A nanobody against human BTBD19

Our target is human BTB/POZ domain-containing protein 19 (BTBD19): MEPLGLVVHGKAEPFSAALRSLVNNPRYSDVCFVVGQERQEVFAHRCLLACRCNFFQRLLGTEPGPGVPSPVVLSTVPTEAFLAVLEFLYTNSVKLYRHSVLEVLTAAVEYGLEELRELCLQFVVKVLDVDLVCEALQVAVTFGLGQLQERCVAFIEAHSQEALRTRGFLELSAAALLPLLRSDKLCVDEAELVRAARSWARVGAAVLERPVAEVAAPVVKELRLALLAPAELSALEEQNRQEPLIPVEQIVEAWKCHALRRGDEARGAPCRRRRGTLPREHHRFLDLSFK

Here is the starting nanobody, numbered sequentially along its chain: EVQLVESGGGLVQAGGSLRLFCAASGFTVSDNYMAWLRQAPGKRREWVAVIYSGGGTEYVDSVKDRFTISRDNAKNTVSLQMNSLKPEDTAIYFCARRGYNDPSGLRVYDHWGQGTQVTVSS

Backbone model:
């Protein structure tokens, strides 16, 4: 009887180690990337990139040009993240670090590396903390990563006061901030949330070179001004004259809630309390009828 | 204006210790992710240690348990305690601040100093 063929396997680690030795190694390389803002030269091997990644197949696969190949510029990825991507493509493994995982995740999404993307997502969730969560939320919103977005929002809801004080919060896009401001589960009082929104808008105003009020316009309707006490509304009104943040009409509607429509939410102004809303005397009129 | 100034480098024998300092101005260290990187002769700049705004730390494997990153919020400084130094630790060491403001992409070190030389002799 003729023996059937058998698939046999060599040891995986020596194979991976040999390929790892080629990462950023000019030996046998046939492409050079200029990576990141530091414009770091990174040497690579077209066959490994193209067979493992459709993005690189398209980027590199039309030809090497005649003569000496021109460097390929990748200015939007940091060198550390790009090297992590290369190591994964070469060896099917890579060590992830908290300080760089969001950049590796971003590269994995942009290069269409679905397995690396999932591995990065698992790692981000595992290491998620108050200092990382807003940056992770921004990445999730930017790339439509719904499961990560839900985990980040839930984390921020549980750690609201700390999260709102982070630099990552101040640098959220309006699109990333909106899910937070819509949440009834935030453990922060509305007066503090208004202050956080002003701080957020100031940073955006400086970066975009636009007025604070323009930066805040997409999100300010989500602030629940009816929850503020009259003294707090008066202070907000004074701050708004000096640095406009909230349209005067929104402040007027909050005053009308105090004066005319206690316990009546038909005007559409958000007056539902959040988990962290501190009690004020007038809140009893927002919750129930005195009839 | 943002500035970072490193100091504390020098020549030390293998097994010895050094402490590097980074004085920051124009921003608050405790509000930022801060890092130490190094560049050995002929090699790329690589990260060594990070301290997060909340105080957590992370180290590259080759220095873990030998190096300690810390900060002094009152002096607005970051330091790197380097123990059990090896000749392989010879490099220019840079203090860096991590950038935050690119929601669509690149988050890189946006400021770093001129570096301080550390030389470890056998």
């Amino acid at each position: 009887m003729e023996p059937l063929g058998l698939v046999v396997h060599g040891k995986a680690e020596p194979f991976s180690a040999a390929l790892r030795s080629l990462v950023n190694n000019p030996r046998y390389s046939d492409v050079c990337f200029v990576v990141g803002q530091e414009r770091q030269e990174v040497f690579a091997h077209r066959c490994l990139l193209a067979c493992r990644c459709n993005f690189f197949q398209r980027l590199l696969g039309t030809e090497p040009g005649p003569g000496v190949p021109s460097p390929v510029v990748l200015s939007t990825v940091p060198t550390e993240a790009f090297l992590a991507v290369l190591e994964f493509l070469y060896t099917n493994s890579v060590k992830l670090y908290r300080h760089s995982v969001l950049e590796v995740l971003t590269a994995a999404v942009e290069y269409g590396l679905e397995e690396l993307r999932e591995l990065c997502l698992q790692f981000v969730v595992k290491v998620l903390d108050v200092d990382l969560v807003c940056e992770a939320l921004q990445v999730a919103v930017t790339f439509g990563l719904g499961q990560l977005q839900e985990r980040c929002v839930a984390f921020i809801e549980a750690h609201s006061q700390e999260a709102l004080r982070t630099r990552g919060f101040l640098e959220l896009s309006a699109a990333a901030l909106l899910p937070l401001l819509r949440s009834d589960k935030l453990c922060v009082d509305e007066a503090e949330l208004v202050r956080a929104a002003r701080s957020w808008a100031r940073v955006g105003a400086a970066v975009l070179e636009r007025p604070v009020a323009e930066v805040a316009a997409p999100v300010v309707k989500e602030l629940r001004l009816a929850l503020l006490a009259p003294a707090e509304l008066s202070a907000l009104e004074e701050q708004n004259r000096q640095e406009p943040l909230i349209p005067v009409e929104q402040i007027v509607e909050a005053w009308k809630c105090h004066a005319l429509r206690r316990g009546d939410e038909a005007r559409g102004a958000p007056c539902r309390r959040r988990r962290g809303t501190l009690p004020r005397e007038h809140h009893r009129f927002l919750d129930l009828s005195f009839k | 204006e943002v500035q970072l100034v490193e100091s504390g480098g020098g020549l030390v024998q293998a097994g010895g210790s050094l402490r590097l300092f980074c004085a920051a101005s124009g921003f608050t260290v405790s509000d930022n992710y801060m890092a130490w990187l190094r560049q050995a002769p002929g090699k790329r700049r690589e990260w060594v240690a990070v301290i997060y705004s909340g105080g957590g730390t992370e180290y590259v494997d080759s220095v873990k348990d030998r190096f300690t990153i810390s900060r002094d919020n009152a002096k607005n400084t970051v330091s790197l305690q380097m123990n059990s130094l090896k000749p392989e630790d010879t490099a220019i060491y840079f203090c860096a601040r991590r950038g935050y403001n690119d929601p669509s992409g690149l988050r890189v070190y946006d400021h770093w100093g001129q570096g301080t030389q550390v030389t470890v002799s056998s």

The structures and outcomes we discuss are computed rather than measured, and real binding may differ.

We begin in the binder's CDR3 with S104->H. Predicted affinity stays about the same. The serine only grazes target T142, and the histidine only grazes target T76. Neither side chain finds much to hold, and we keep the starting design.

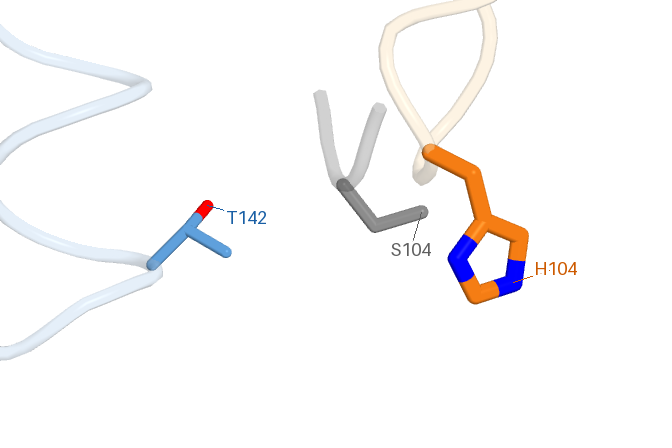
S104->H near target T142, with the old side chain gray, the new one orange and target residues blue. These views use one predicted model apiece and draw its polar contacts as dashes; the description keeps to bonds found in a majority of the models.

Two residues back, we try D102->Y. With this mutation in place, the binder is predicted to bind far better. The aspartate has no lasting partner, whereas the tyrosine lies against target E171, L172, G204, V207 and L208. That largely nonpolar patch probably suits an aromatic ring, and removing a negative charge near E171 may also help. We carry Y102 forward.

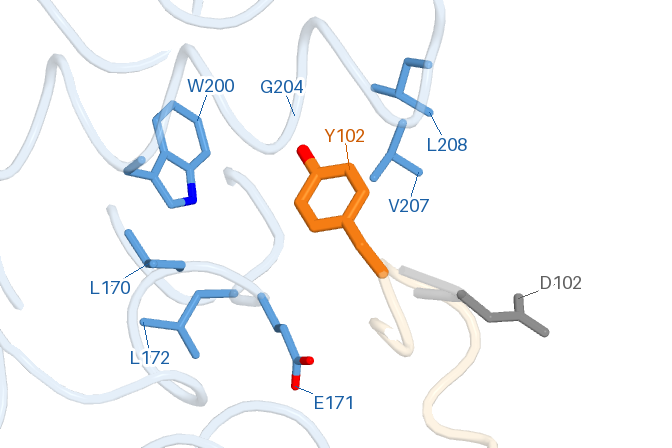
D102->Y among target E171, L172, G204, V207 and L208, with the old binder laid onto the new pose.

Now to CDR2, for E58->D. Against the best design so far, this variant ranks about equally for predicted binding. The glutamate rests against target Y97, R98 and H99 and hydrogen bonds to the backbone of the latter two. The shorter aspartate gives up those bonds but forms a salt bridge with target R98, perhaps an even trade. We keep E58.

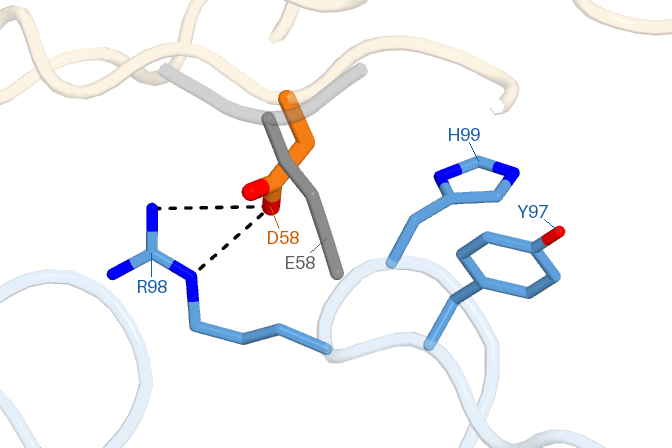
E58->D beside target Y97, R98 and H99.

The next step is L106->H in CDR3, and computed affinity hardly moves. Leucine touches target Q37, T76 and P78. Histidine keeps T76 and P78 and adds hydrogen bonds to the T76 backbone and to target E103. Polar groups must shed water to pair up, which may cancel the benefit. The leucine stays.

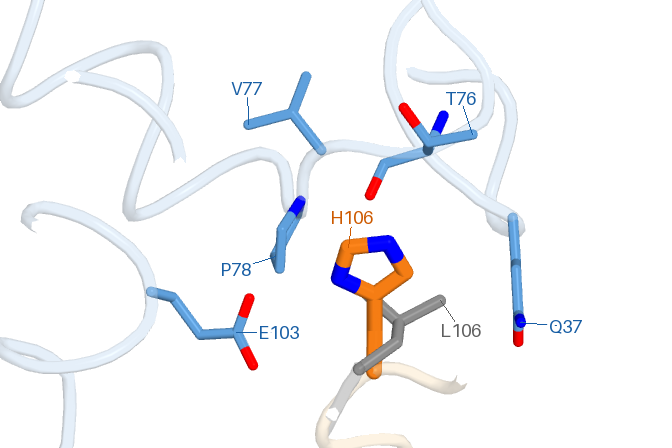
L106->H with target Q37, T76, V77, P78 and E103.

What about L106->Y? With tyrosine here, the binder is expected to bind better. The side chain spreads across target T76, V77, P78, E103 and T106, and hydrogen bonds to target E110. Its longer reach may be what helps in this version of the binder, since neither leucine nor histidine gets to E110. We take Y106 forward.

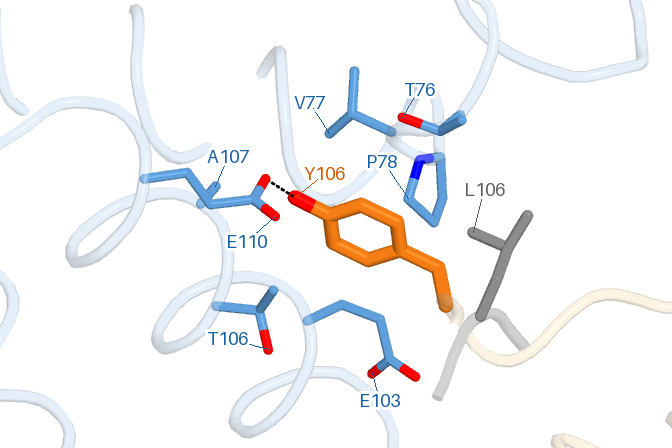
L106->Y with target T76, V77, P78, E103, T106 and E110.

Now two mutations come together, Y33->Q in CDR1 and E58->S in CDR2. The pair ranks far below the best design so far for predicted binding. Beforehand, binder Y33 just brushes target H99 and R167, while binder E58 bonds to the backbone of target R98 and H99. Afterward, the binder cannot be placed reliably. We might suspect the lost acid, but we cannot separate the two mutations, and we keep neither.

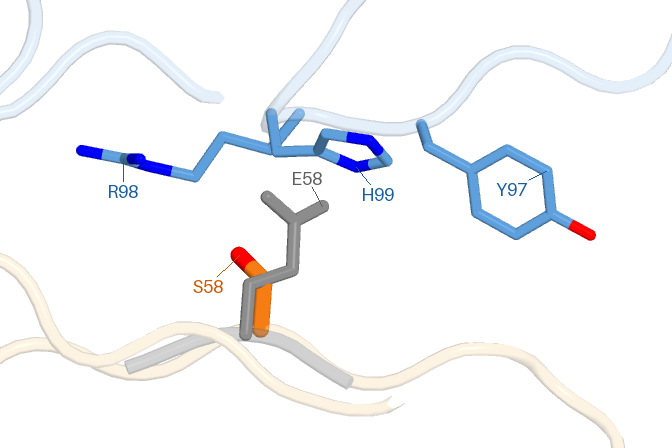
E58->S beside target Y97, R98 and H99.

Staying in CDR2, we combine V50->F and G56->S. Predicted affinity goes up. Phenylalanine sits against target H99, as valine does, but offers a broader surface. Serine preserves glycine's backbone hydrogen bond to target D131 and adds another through its hydroxyl. Either or both could be responsible, and both go forward.

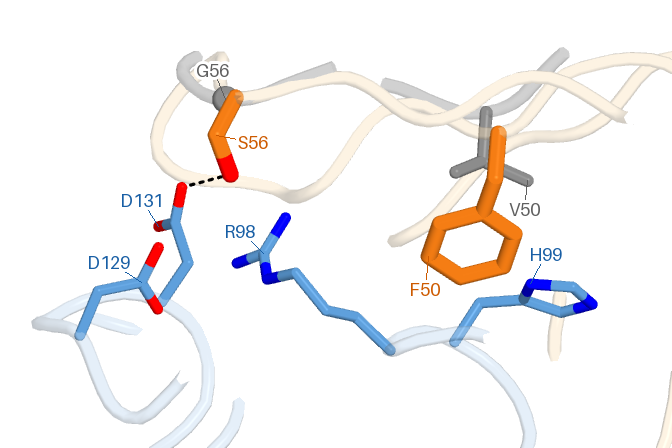
V50->F and G56->S with target R98, H99, D129 and D131.

Back in CDR3, we try N101->E, and the binder is predicted to bind worse. The asparagine has no consistent contact, and the glutamate merely skims target Q37. Elsewhere, binder Y102 loses target L208, and binder R98 switches its salt bridge from target E135 to E103. These shifts give no clear explanation. We drop the mutation.

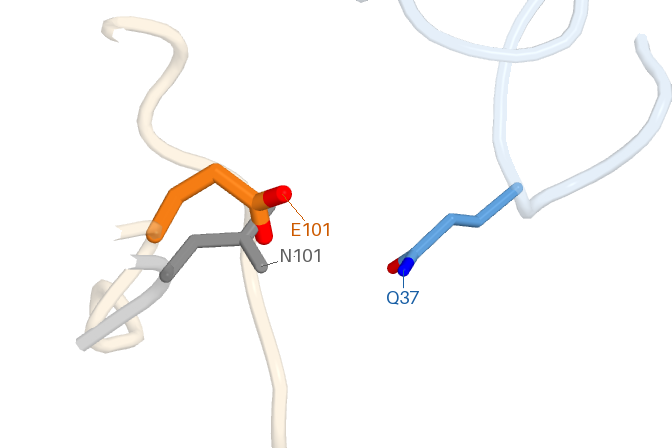
N101->E near target Q37.

Next comes E58->F in CDR2. Compared with the best design so far, it ranks far lower for modelled binding. The glutamate hydrogen bonds to the backbone of target R98 and H99, and to the H99 side chain. With phenylalanine, no dependable arrangement of the complex emerges. A bulky nonpolar ring can supply neither those bonds nor aspartate's salt bridge, which is probably the trouble. E58 stays.

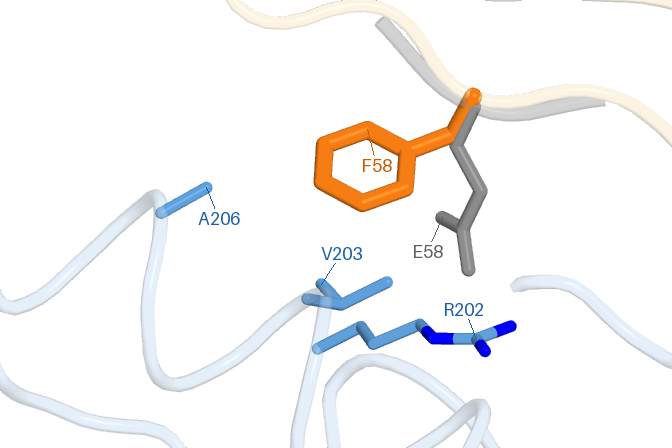
E58->F with target R202, V203 and A206, with the old binder laid onto the new pose.

We return to CDR3 for N101->S. Predicted affinity is essentially unchanged. Serine finds a hydrogen bond to target E171 where asparagine has no regular partner, but binder Y100 loses target V207 and binder Y106 loses target V77. A new bond need not mean a net gain, and we keep the asparagine.

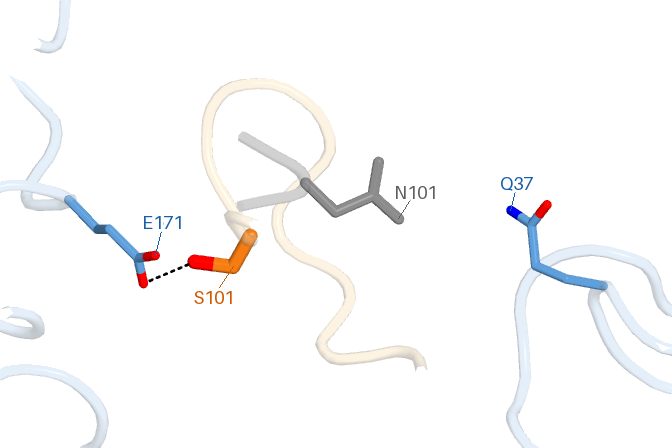
N101->S with target Q37 and E171.

At the same position we try N101->D, and the binder is expected to bind slightly better. Unlike asparagine, aspartate touches target Q37, though only faintly. Binder S104 settles against target T76, while binder Y100 and Y102 each lose a nonpolar contact. Glutamate carries the same charge and fares worse, so length may matter, but the contacts leave the reason open. We carry D101 forward.

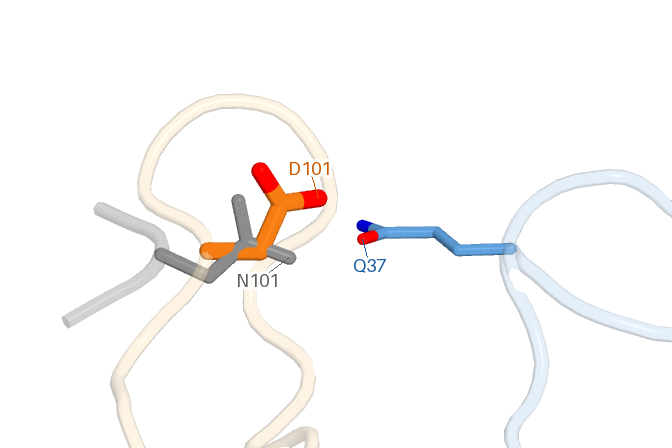
N101->D near target Q37.

The next step pairs F50->T with S53->N in CDR2. For predicted binding, it ranks about level with the best design so far. Threonine scarcely reaches target H99, where the phenylalanine rests, and asparagine keeps serine's hydrogen bond to the backbone of target R167. This hints that the ring at 50 is dispensable, although the second mutation could mask a loss. We keep F50 and S53.

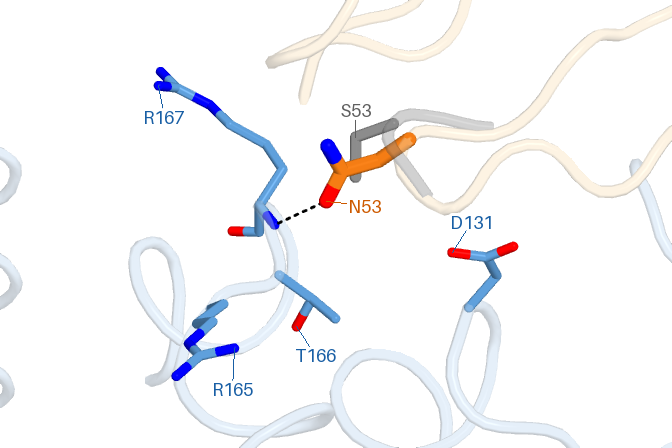
S53->N with target D131, R165, T166 and R167.

Now we change the binder's own residue 98, in CDR3, with R98->H. Computed affinity stays about the same. The arginine bonds to the backbone of target H99 and forms a salt bridge with target E135, while histidine makes only glancing contact with H99. Gains elsewhere, including a hydrogen bond from binder W47 to target E80, may compensate. The arginine stays.

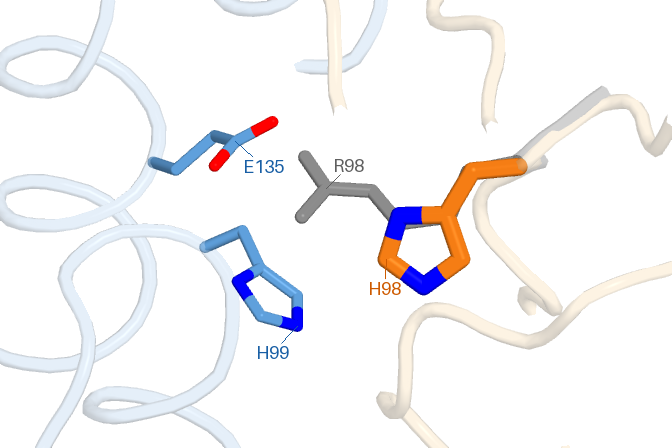
Binder R98->H with target H99 and E135.

Then we put leucine back in CDR3 with Y106->L, and the binder is predicted to bind about as well. Tyrosine covers target T76, V77, P78, E103, T106 and E110, whereas leucine holds only T76. Binder Y102 picks up target E171 and binder V108 picks up target Q37, possibly offsetting the loss. So tyrosine's earlier advantage seems to depend on the surrounding sequence. We retain Y106.

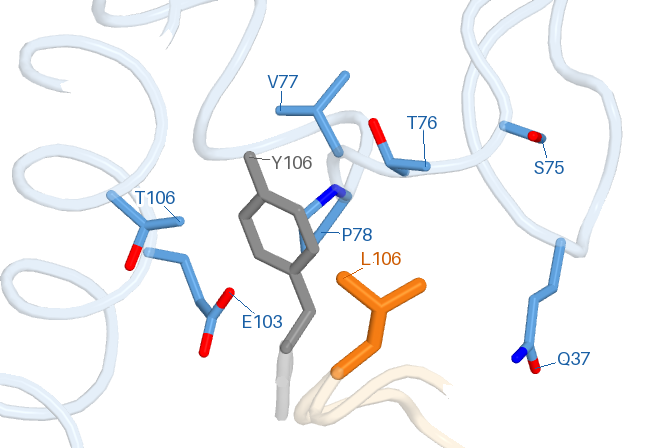
Y106->L with target Q37, T76, V77, P78, E103 and T106.

The best design overall carries V50->F, G56->S, N101->D, D102->Y and L106->Y. Its interface is modelled with confidence, and it is predicted to bind far better than the start.

Here is its sequence: EVQLVESGGGLVQAGGSLRLFCAASGFTVSDNYMAWLRQAPGKRREWVAFIYSGGSTEYVDSVKDRFTISRDNAKNTVSLQMNSLKPEDTAIYFCARRGYDYPSGYRVYDHWGQGTQVTVSS

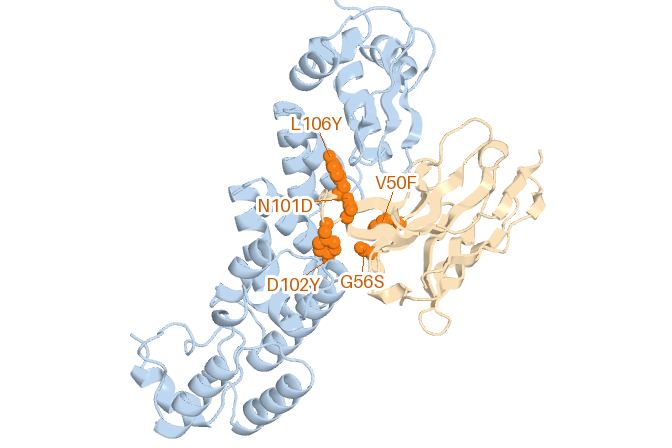
The whole final complex, with the target pale blue, the binder pale orange and side chains that differ from the start as orange spheres.

So what does this target want from a binder? Above all, the predictions favor tyrosine over aspartate at binder position 102, facing the nonpolar patch around target V207, and an acid at binder position 58, facing target Y97, R98 and H99. Glutamate and aspartate serve about equally at 58.

They also favor binder F50 and S56 as a pair, beside target H99 and D131, though the ring may be optional. Tyrosine at binder position 106 beats or matches leucine, depending on context, and aspartate at 101 has a slight predicted edge. Binder positions 98 and 104 tolerate histidine without benefit.

The choices to avoid, by these predictions, are phenylalanine at binder position 58, serine there combined with glutamine at 33, and glutamate at 101.